A lone histidine on a short loop between two strands marked the binding site on the target, a GYD domain-containing protein from Amycolatopsis. The site also took in the adjacent sheet, nearby loops and a basic C-terminal tail.

Target sequence: MPTYRVLVNGKFDHPDADTRARLMAGLDRHQAIGFTEDGLLTYSAHLGAFTFRVTLVGEEERDVLDEAELKVMELLDAKGYPYRDVAGKATCMDDIKIRRR

Starting minibinder, 63 residues: MSEYERGYFLIEDNVQIIADDLFYALYGPFDYSKEQDKLFDKFRDAVEDALFKLLFDYFGVKQ

The predicted pose of the binder on its target:
């Protein structure tokens, strides 16, 4: 089965003061760049936008996109981090293609 | 992986956070309104286009 790297972008949605304090307390743990099987959430001190980077195996791109988006939403829900505008982009690592225009 | 491909993915993977930092510097603290979200999206797309243009010019890639 193909391996995908899925990048999920999103935005925080009106985090309250307690939530912003918790996000800031976790900031050092959310600076990593890279794709892991569990996924890595990344955001800056400005608490505007985030990315989630995950490596998934699946037969179809649509399925890995859905899985990645669900995974980040479950993580954010579990922590009580409000979000919106979540959108994923998948790259098949077995057949990498880049536009050259 | 070629240097071009590495640069391409570095831009694509990181533009959301790069734009977040630049947007804050230019427009100040986020108010989390949907209007600001639309402005951010336009700004992020413009930042991405500029970064890809620099990458393409450096490696001699035509659009």
């Amino acid at each position: 089965m193909p391996t995908y790297r899925v990048l999920v972008n999103g935005k925080f949605d009106h985090p309250d003061a307690d939530t912003r304090a918790r996000l800031m307390a976790g900031l050092d743990r959310h600076q990593a760049i890279g794709f892991t099987e569990d996924g890595l959430l990344t955001y800056s001190a400005h608490l505007g936008a985030f990315t989630f980077r995950v490596t998934l195996v699946g037969e179809e791109e649509r399925d890995v996109l859905d899985e990645a988006e669900l995974k980040v939403m479950e993580l954010l829900d579990a922590k009580g981090y409000p979000y919106r505008d979540v959108a994923g982009k998948a790259t098949c690592m077995d057949d990498i293609k880049i536009r050259r225009r | 992986m070629s240097e071009y491909e590495r640069g391409y993915f570095l831009i694509e993977d990181n533009v959301q956070i790069i734009a977040d930092d630049l947007f804050y510097a230019l427009y100040g603290p986020f108010d989390y309104s949907k209007e600001q979200d639309k402005l951010f999206d336009k700004f992020r797309d413009a930042v991405e286009d500029a970064l890809f243009k620099l990458l393409f010019d450096y490696f001699g890639v035509k659009q």

All structures and effects on binding described here came from a structure prediction model, and none from a laboratory experiment. In the starting complex, helix 1 of the binder ran from target I98 in the tail, across the sheet, to target H46. The binder's connecting loop reached target H14 and P15, and helix 2 lay against target K11. Each design made one substitution in the best binder so far, termed the reference. Residues below belong to the binder unless identified as the target's.

The predicted consequence of F52I for complex formation was a gain. F52, in helix 2, had made no steady contact with the target, whereas isoleucine rested against target R101. The smaller, branched side chain may have fitted better beside the aliphatic stem of that arginine. Farther away, Y32 exchanged contact with target F12 for target D13. F52I was carried forward.

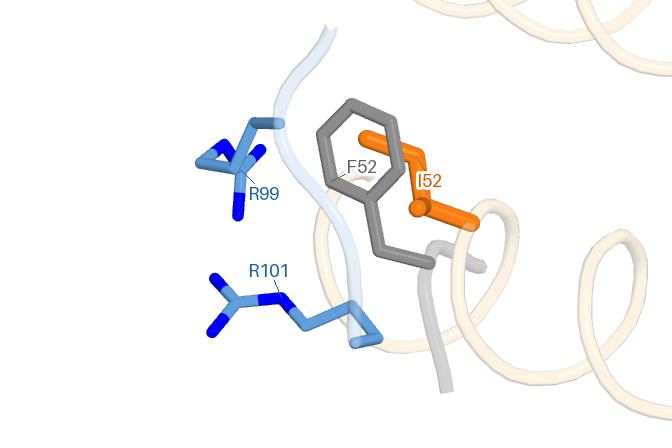
F52I beside target R99 and R101, with the old side chain in gray, the new one in orange and target residues in blue. Throughout, dashed lines are the polar contacts of just the one model drawn; some don't hold up in repeat predictions, and the text doesn't count them.

The K53A variant was expected to bind more weakly than the reference. K53, in helix 2, had only grazed target R101, and alanine made no lasting contact. A salt bridge between D13 and target R5 also disappeared, but the slight local contact did little to explain the loss.

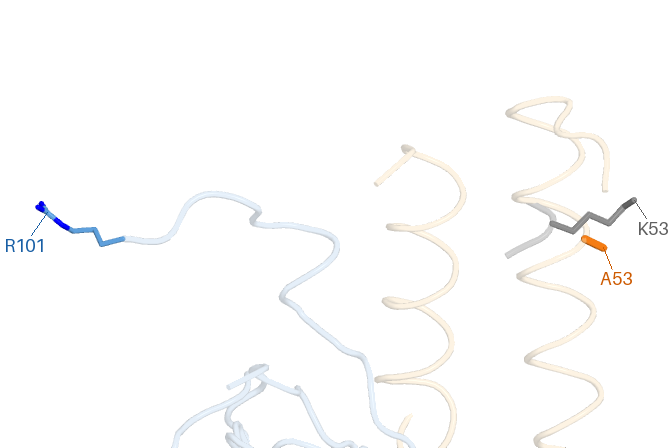
K53A shown with target R101.

The computed effect of I17S on binding was a large reduction. I17, in helix 1, had sat on target T42, F50 and T51 in the sheet. Serine only brushed target I33, T42 and R53, the pose shifted, and N14 lost its hydrogen bond to target R53. A small polar side chain probably could not replace the nonpolar bulk that seated the helix.

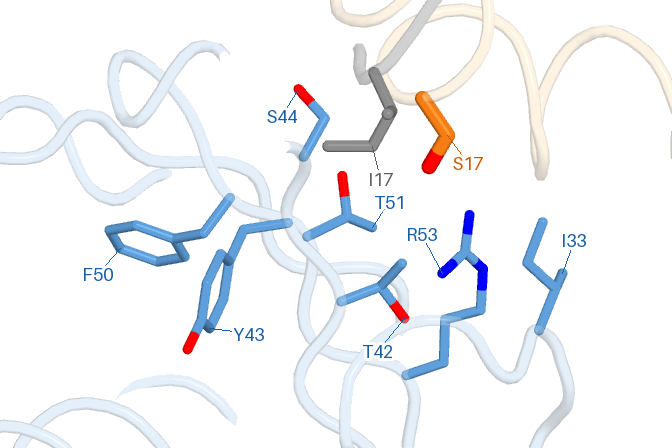
I17S among target I33, T42, F50, T51 and R53.

F56K was predicted to have essentially no effect on binding. Marginal contacts from this helix 2 position to target R100 and R101 gave way to a hydrogen bond with the backbone of target R101. Any benefit may have been offset by lost salt bridges, including that from E12 to target K89. The reference was retained.

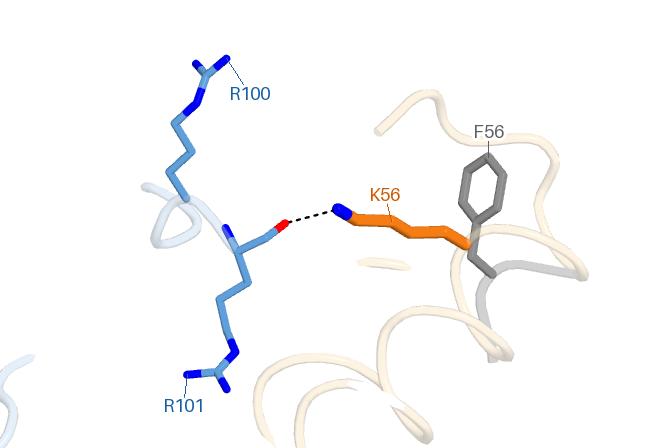
F56K next to target R100 and R101.

With E48F, modelled binding was severely compromised. E48, in helix 2, had lightly touched target K89; phenylalanine found no steady partner, and I52 lost contact with target R101. An acidic residue plausibly suited this basic part of the target even without close contact.

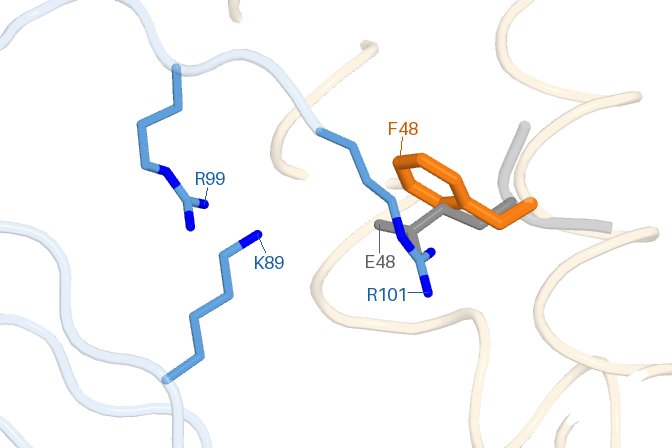
E48F with target K89, R99 and R101.

F40E brought a large predicted loss in complex formation. The F40 ring in helix 2 had lain against target K11, and the variant could not be placed reliably on the target. Although glutamate can pair with lysine, the result suggested that covering the lysine's hydrocarbon chain mattered more here.

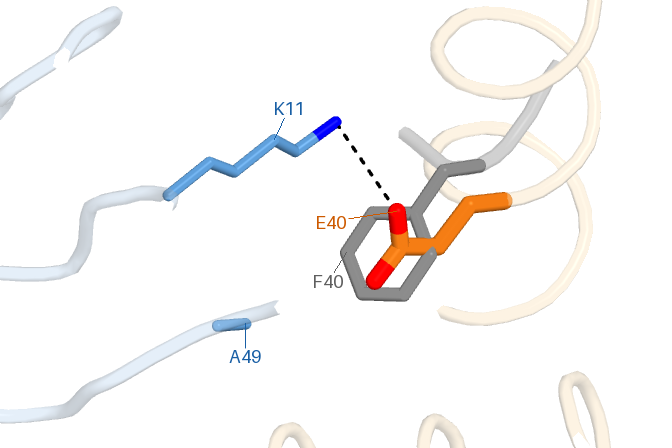
The F40E position near target K11 and A49.

The Y32S variant was expected to bind far more weakly than the reference. From the binder's loop, Y32 had spread over target D13, H14 and P15. Serine still touched target H14 and formed hydrogen bonds with target H14 and R84, but these apparently did not make up for the broad aromatic surface.

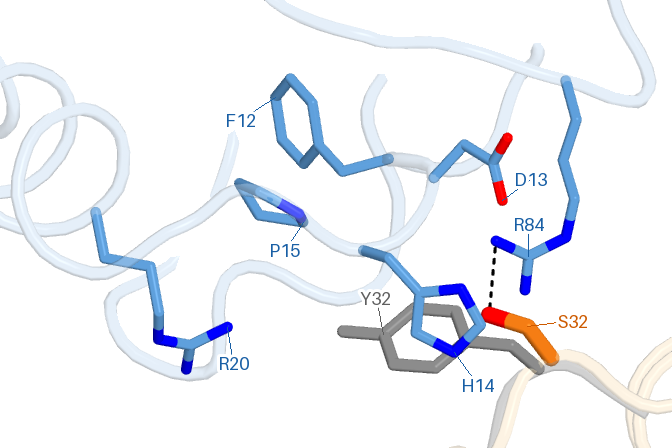
Y32S with target D13, H14, P15 and R84.

Judged against the reference, Q16D sharply reduced predicted binding. Q16, in helix 1, had contacted target N9 and A49 and hydrogen-bonded to the backbone of target G10. No dependable binding geometry emerged with aspartate, which is shorter and, when charged, cannot donate a hydrogen bond.

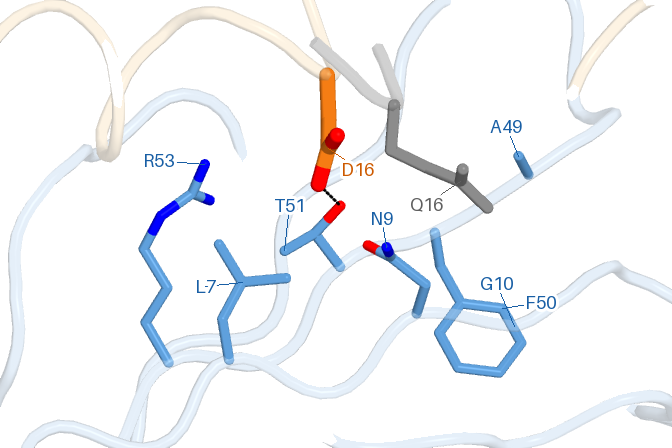
Q16D amid target N9, G10, A49 and neighboring sheet residues.

The prediction for Q16E was strongly unfavorable, and the placement of the binder was again uncertain. Glutamate has the reach of glutamine, so length alone was unlikely to explain both results. Loss of the donor to target G10, or the cost of burying a negative charge, fitted better.

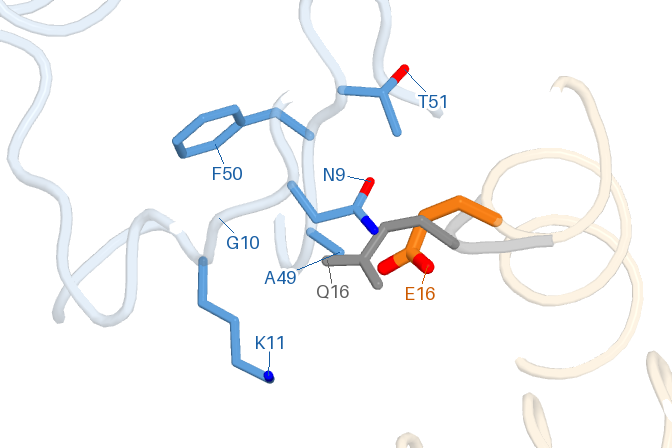
Q16E near target N9, G10, K11 and A49.

When F40Y was made, computed binding was badly compromised. Tyrosine kept the contact with target K11 and also reached target A49, but helix 1 lost the hydrogen bonds from N14 to target R53 and from Q16 to target G10. Accommodating the hydroxyl may have disturbed the wider interface. Together with F40E, this pointed to a preference for a wholly nonpolar side chain.

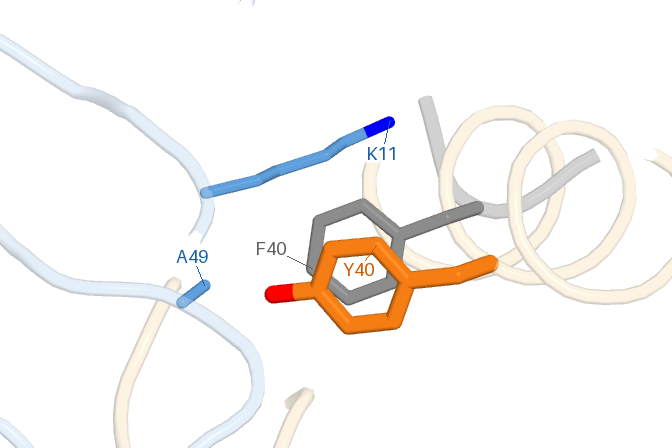
F40Y beside target K11 and A49.

The modelled consequence of Y32G was a loss of binding. The ring's contacts with target D13, H14 and P15 were replaced by glancing ones with target H14 and R84, consistent with a need for bulk here. The contacts did not explain why glycine cost less than serine.

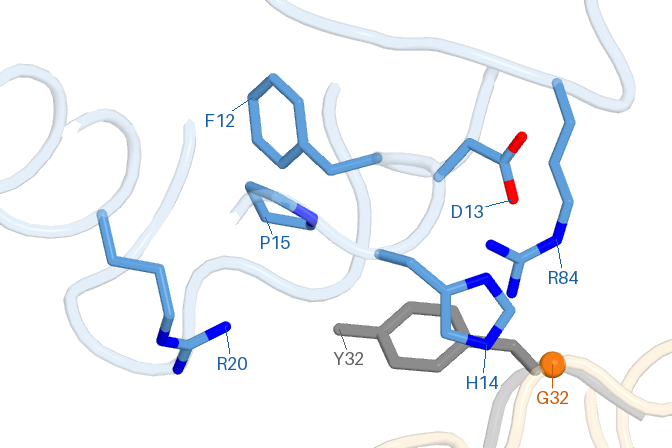
Y32G with target F12, D13, H14, P15 and R84.

The E5L variant was expected to bind much more weakly than the reference. E5, early in helix 1, had leaned on target I98, while leucine held no steady contact, and I52 separated from target R101. As with E48F, removing a negative charge near the basic tail may have been responsible.

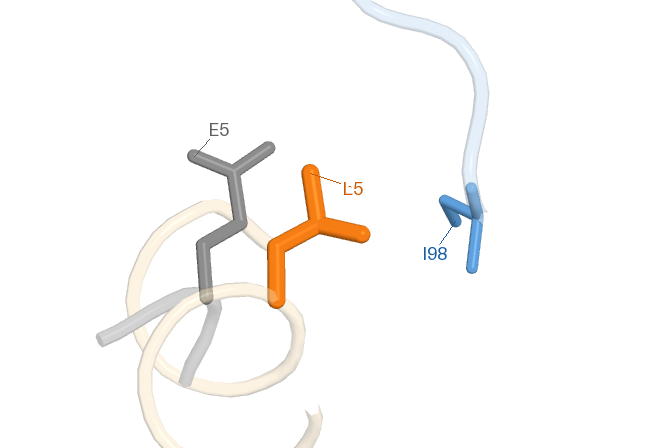
E5L shown with target I98.

The predicted effect of D20Y on binding was an improvement. D20, in helix 1, had touched target G48 and A49, with hydrogen bonds to target S44 and the backbone of target A49. Tyrosine gave up those bonds but extended across target H46, G48 and A49. Covering this loop with a ring probably offered more than holding a charged group against it. D20Y was carried forward, making F52I+D20Y the reference.

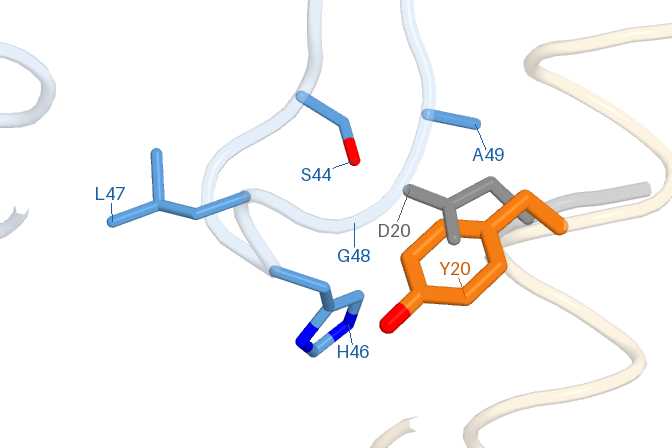
D20Y against target S44, H46, L47, G48 and A49.

Y32D was computed to be unfavorable for binding. In the new reference, Y32 covered target D13, H14, P15 and R84, whereas aspartate touched and hydrogen-bonded to target H14 alone. As with serine, a polar contact seemed a poor exchange for the ring.

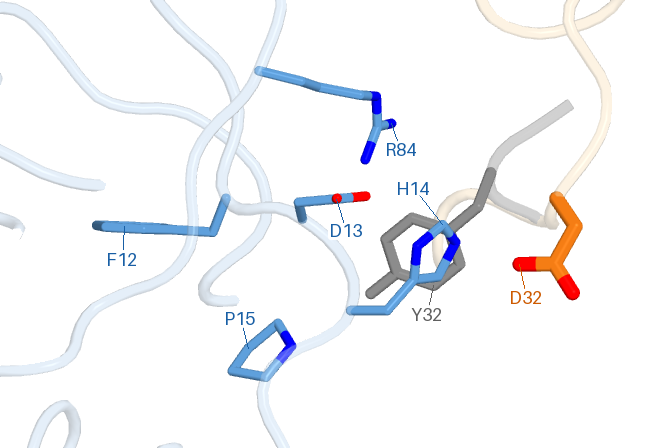
Y32D near target D13, H14, P15 and R84.

With Y8D, predicted binding was greatly compromised. Y8, in helix 1, had rested on target I98 and R99, and the variant had no well-defined position on the target. Negative charge was apparently no substitute for a large side chain against the tail, despite the basic residues there.

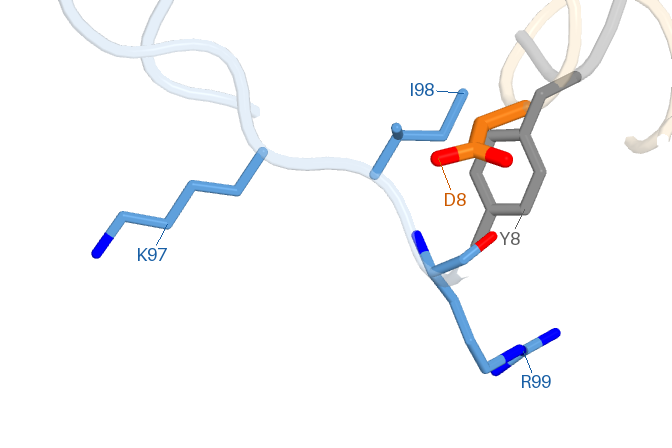
Y8D, with the variant laid onto the earlier design's pose, beside target K97, I98 and R99.

G60W made no appreciable difference to modelled complex formation. Neither glycine nor tryptophan in the binder's C-terminal loop engaged the target steadily, which probably accounted for the tolerance. The substitution was not kept.

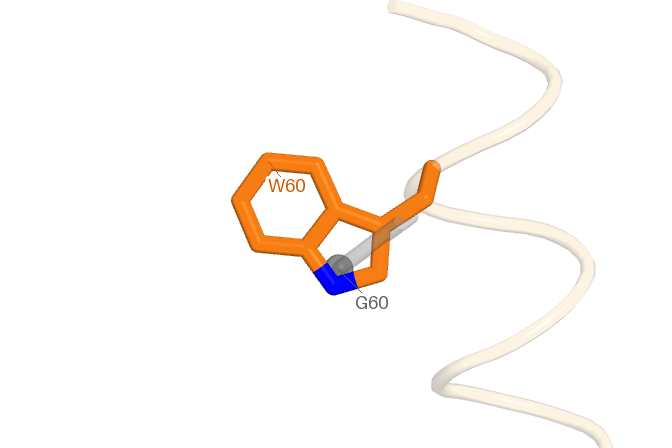
G60W, with the old binder laid onto the new pose and no target residue close enough to be drawn.

The Y24Q variant was expected to bind far less tightly than the reference. Y24, late in helix 1, had lain against target H46, and glutamine yielded no trustworthy arrangement of the complex. An aromatic face against the histidine may have helped to fix this end of the helix.

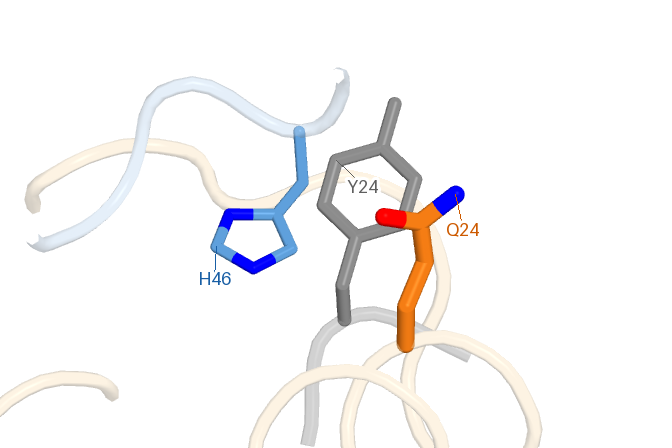
Y24Q beside target H46.

The computed effect of F56Y was about neutral. F56 contacted target R100 in this reference, and tyrosine lost that contact at no evident cost. Taken with F56K, this suggested a peripheral position, and phenylalanine stayed.

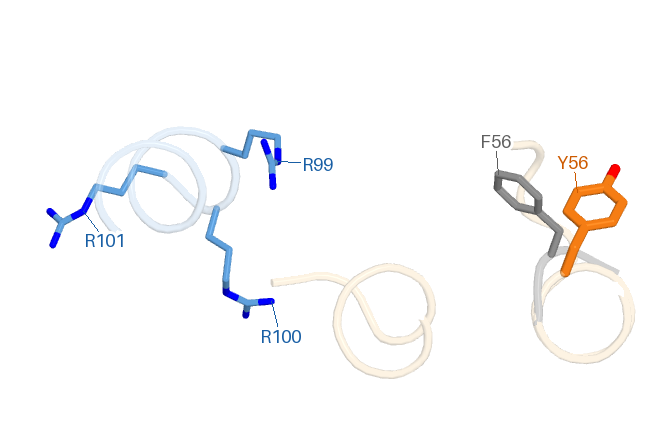
F56Y with target R99, R100 and R101.

Q16H was predicted to be favorable for binding. Histidine preserved glutamine's contact with target N9 and its hydrogen bond to the backbone of target G10, though not the contact with target A49. Neighboring I17 moved from target A49 onto target T42, Y43 and S44. Like glutamine, and unlike the two acids, histidine can donate a hydrogen bond while uncharged, and its advantage may have come from the altered seating of I17. Q16H was carried forward.

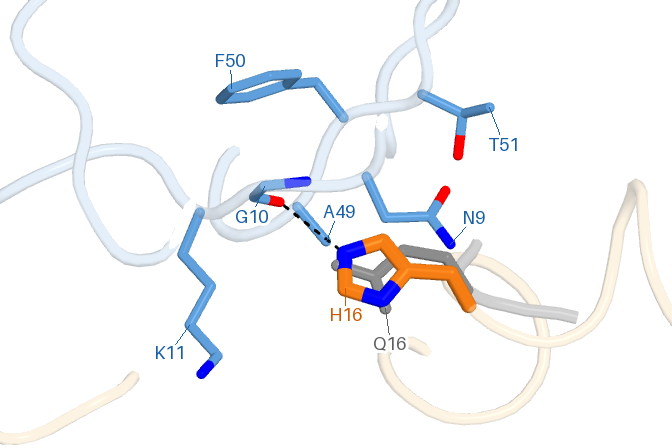
Q16H with target N9, G10, A49, F50 and T51.

The best design overall was Q16H+D20Y+F52I, which had a confidently modelled interface and was predicted to bind far better than the starting binder.

Final sequence: MSEYERGYFLIEDNVHIIAYDLFYALYGPFDYSKEQDKLFDKFRDAVEDALIKLLFDYFGVKQ

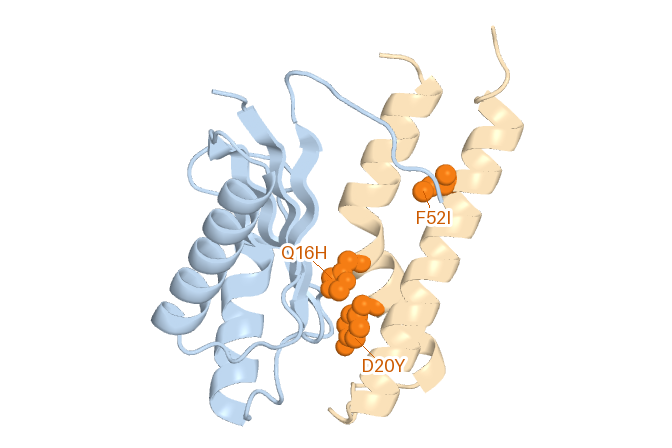
The whole final complex, with the target in pale blue, the binder in pale orange and the side chains of Q16H+D20Y+F52I as orange spheres.

Against this target, the predictions favored an interface carried mainly by helix 1. On the sheet, they preferred an uncharged hydrogen-bond donor at position 16 for the backbone of target G10, with histidine ahead of glutamine, and nonpolar bulk at 17 near target T42 and F50. Around that center they favored aromatic rings: at 20 and 24 on the loop bearing target H46, at 8 on target I98 and R99, at 32 on target H14 and P15, and phenylalanine at 40 along target K11. Near the basic tail, they favored glutamate at 5 and 48, the latter forming a salt bridge with target R101 in the final complex, together with isoleucine at 52 and lysine over alanine at 53. Positions 56 and 60 tolerated the substitutions tried. The predictions disfavored acids at 8, 16 and 40, a hydroxyl on the ring at 40, smaller or more polar replacements at 17, 24 and 32, and hydrophobic replacements for the glutamates at 5 and 48.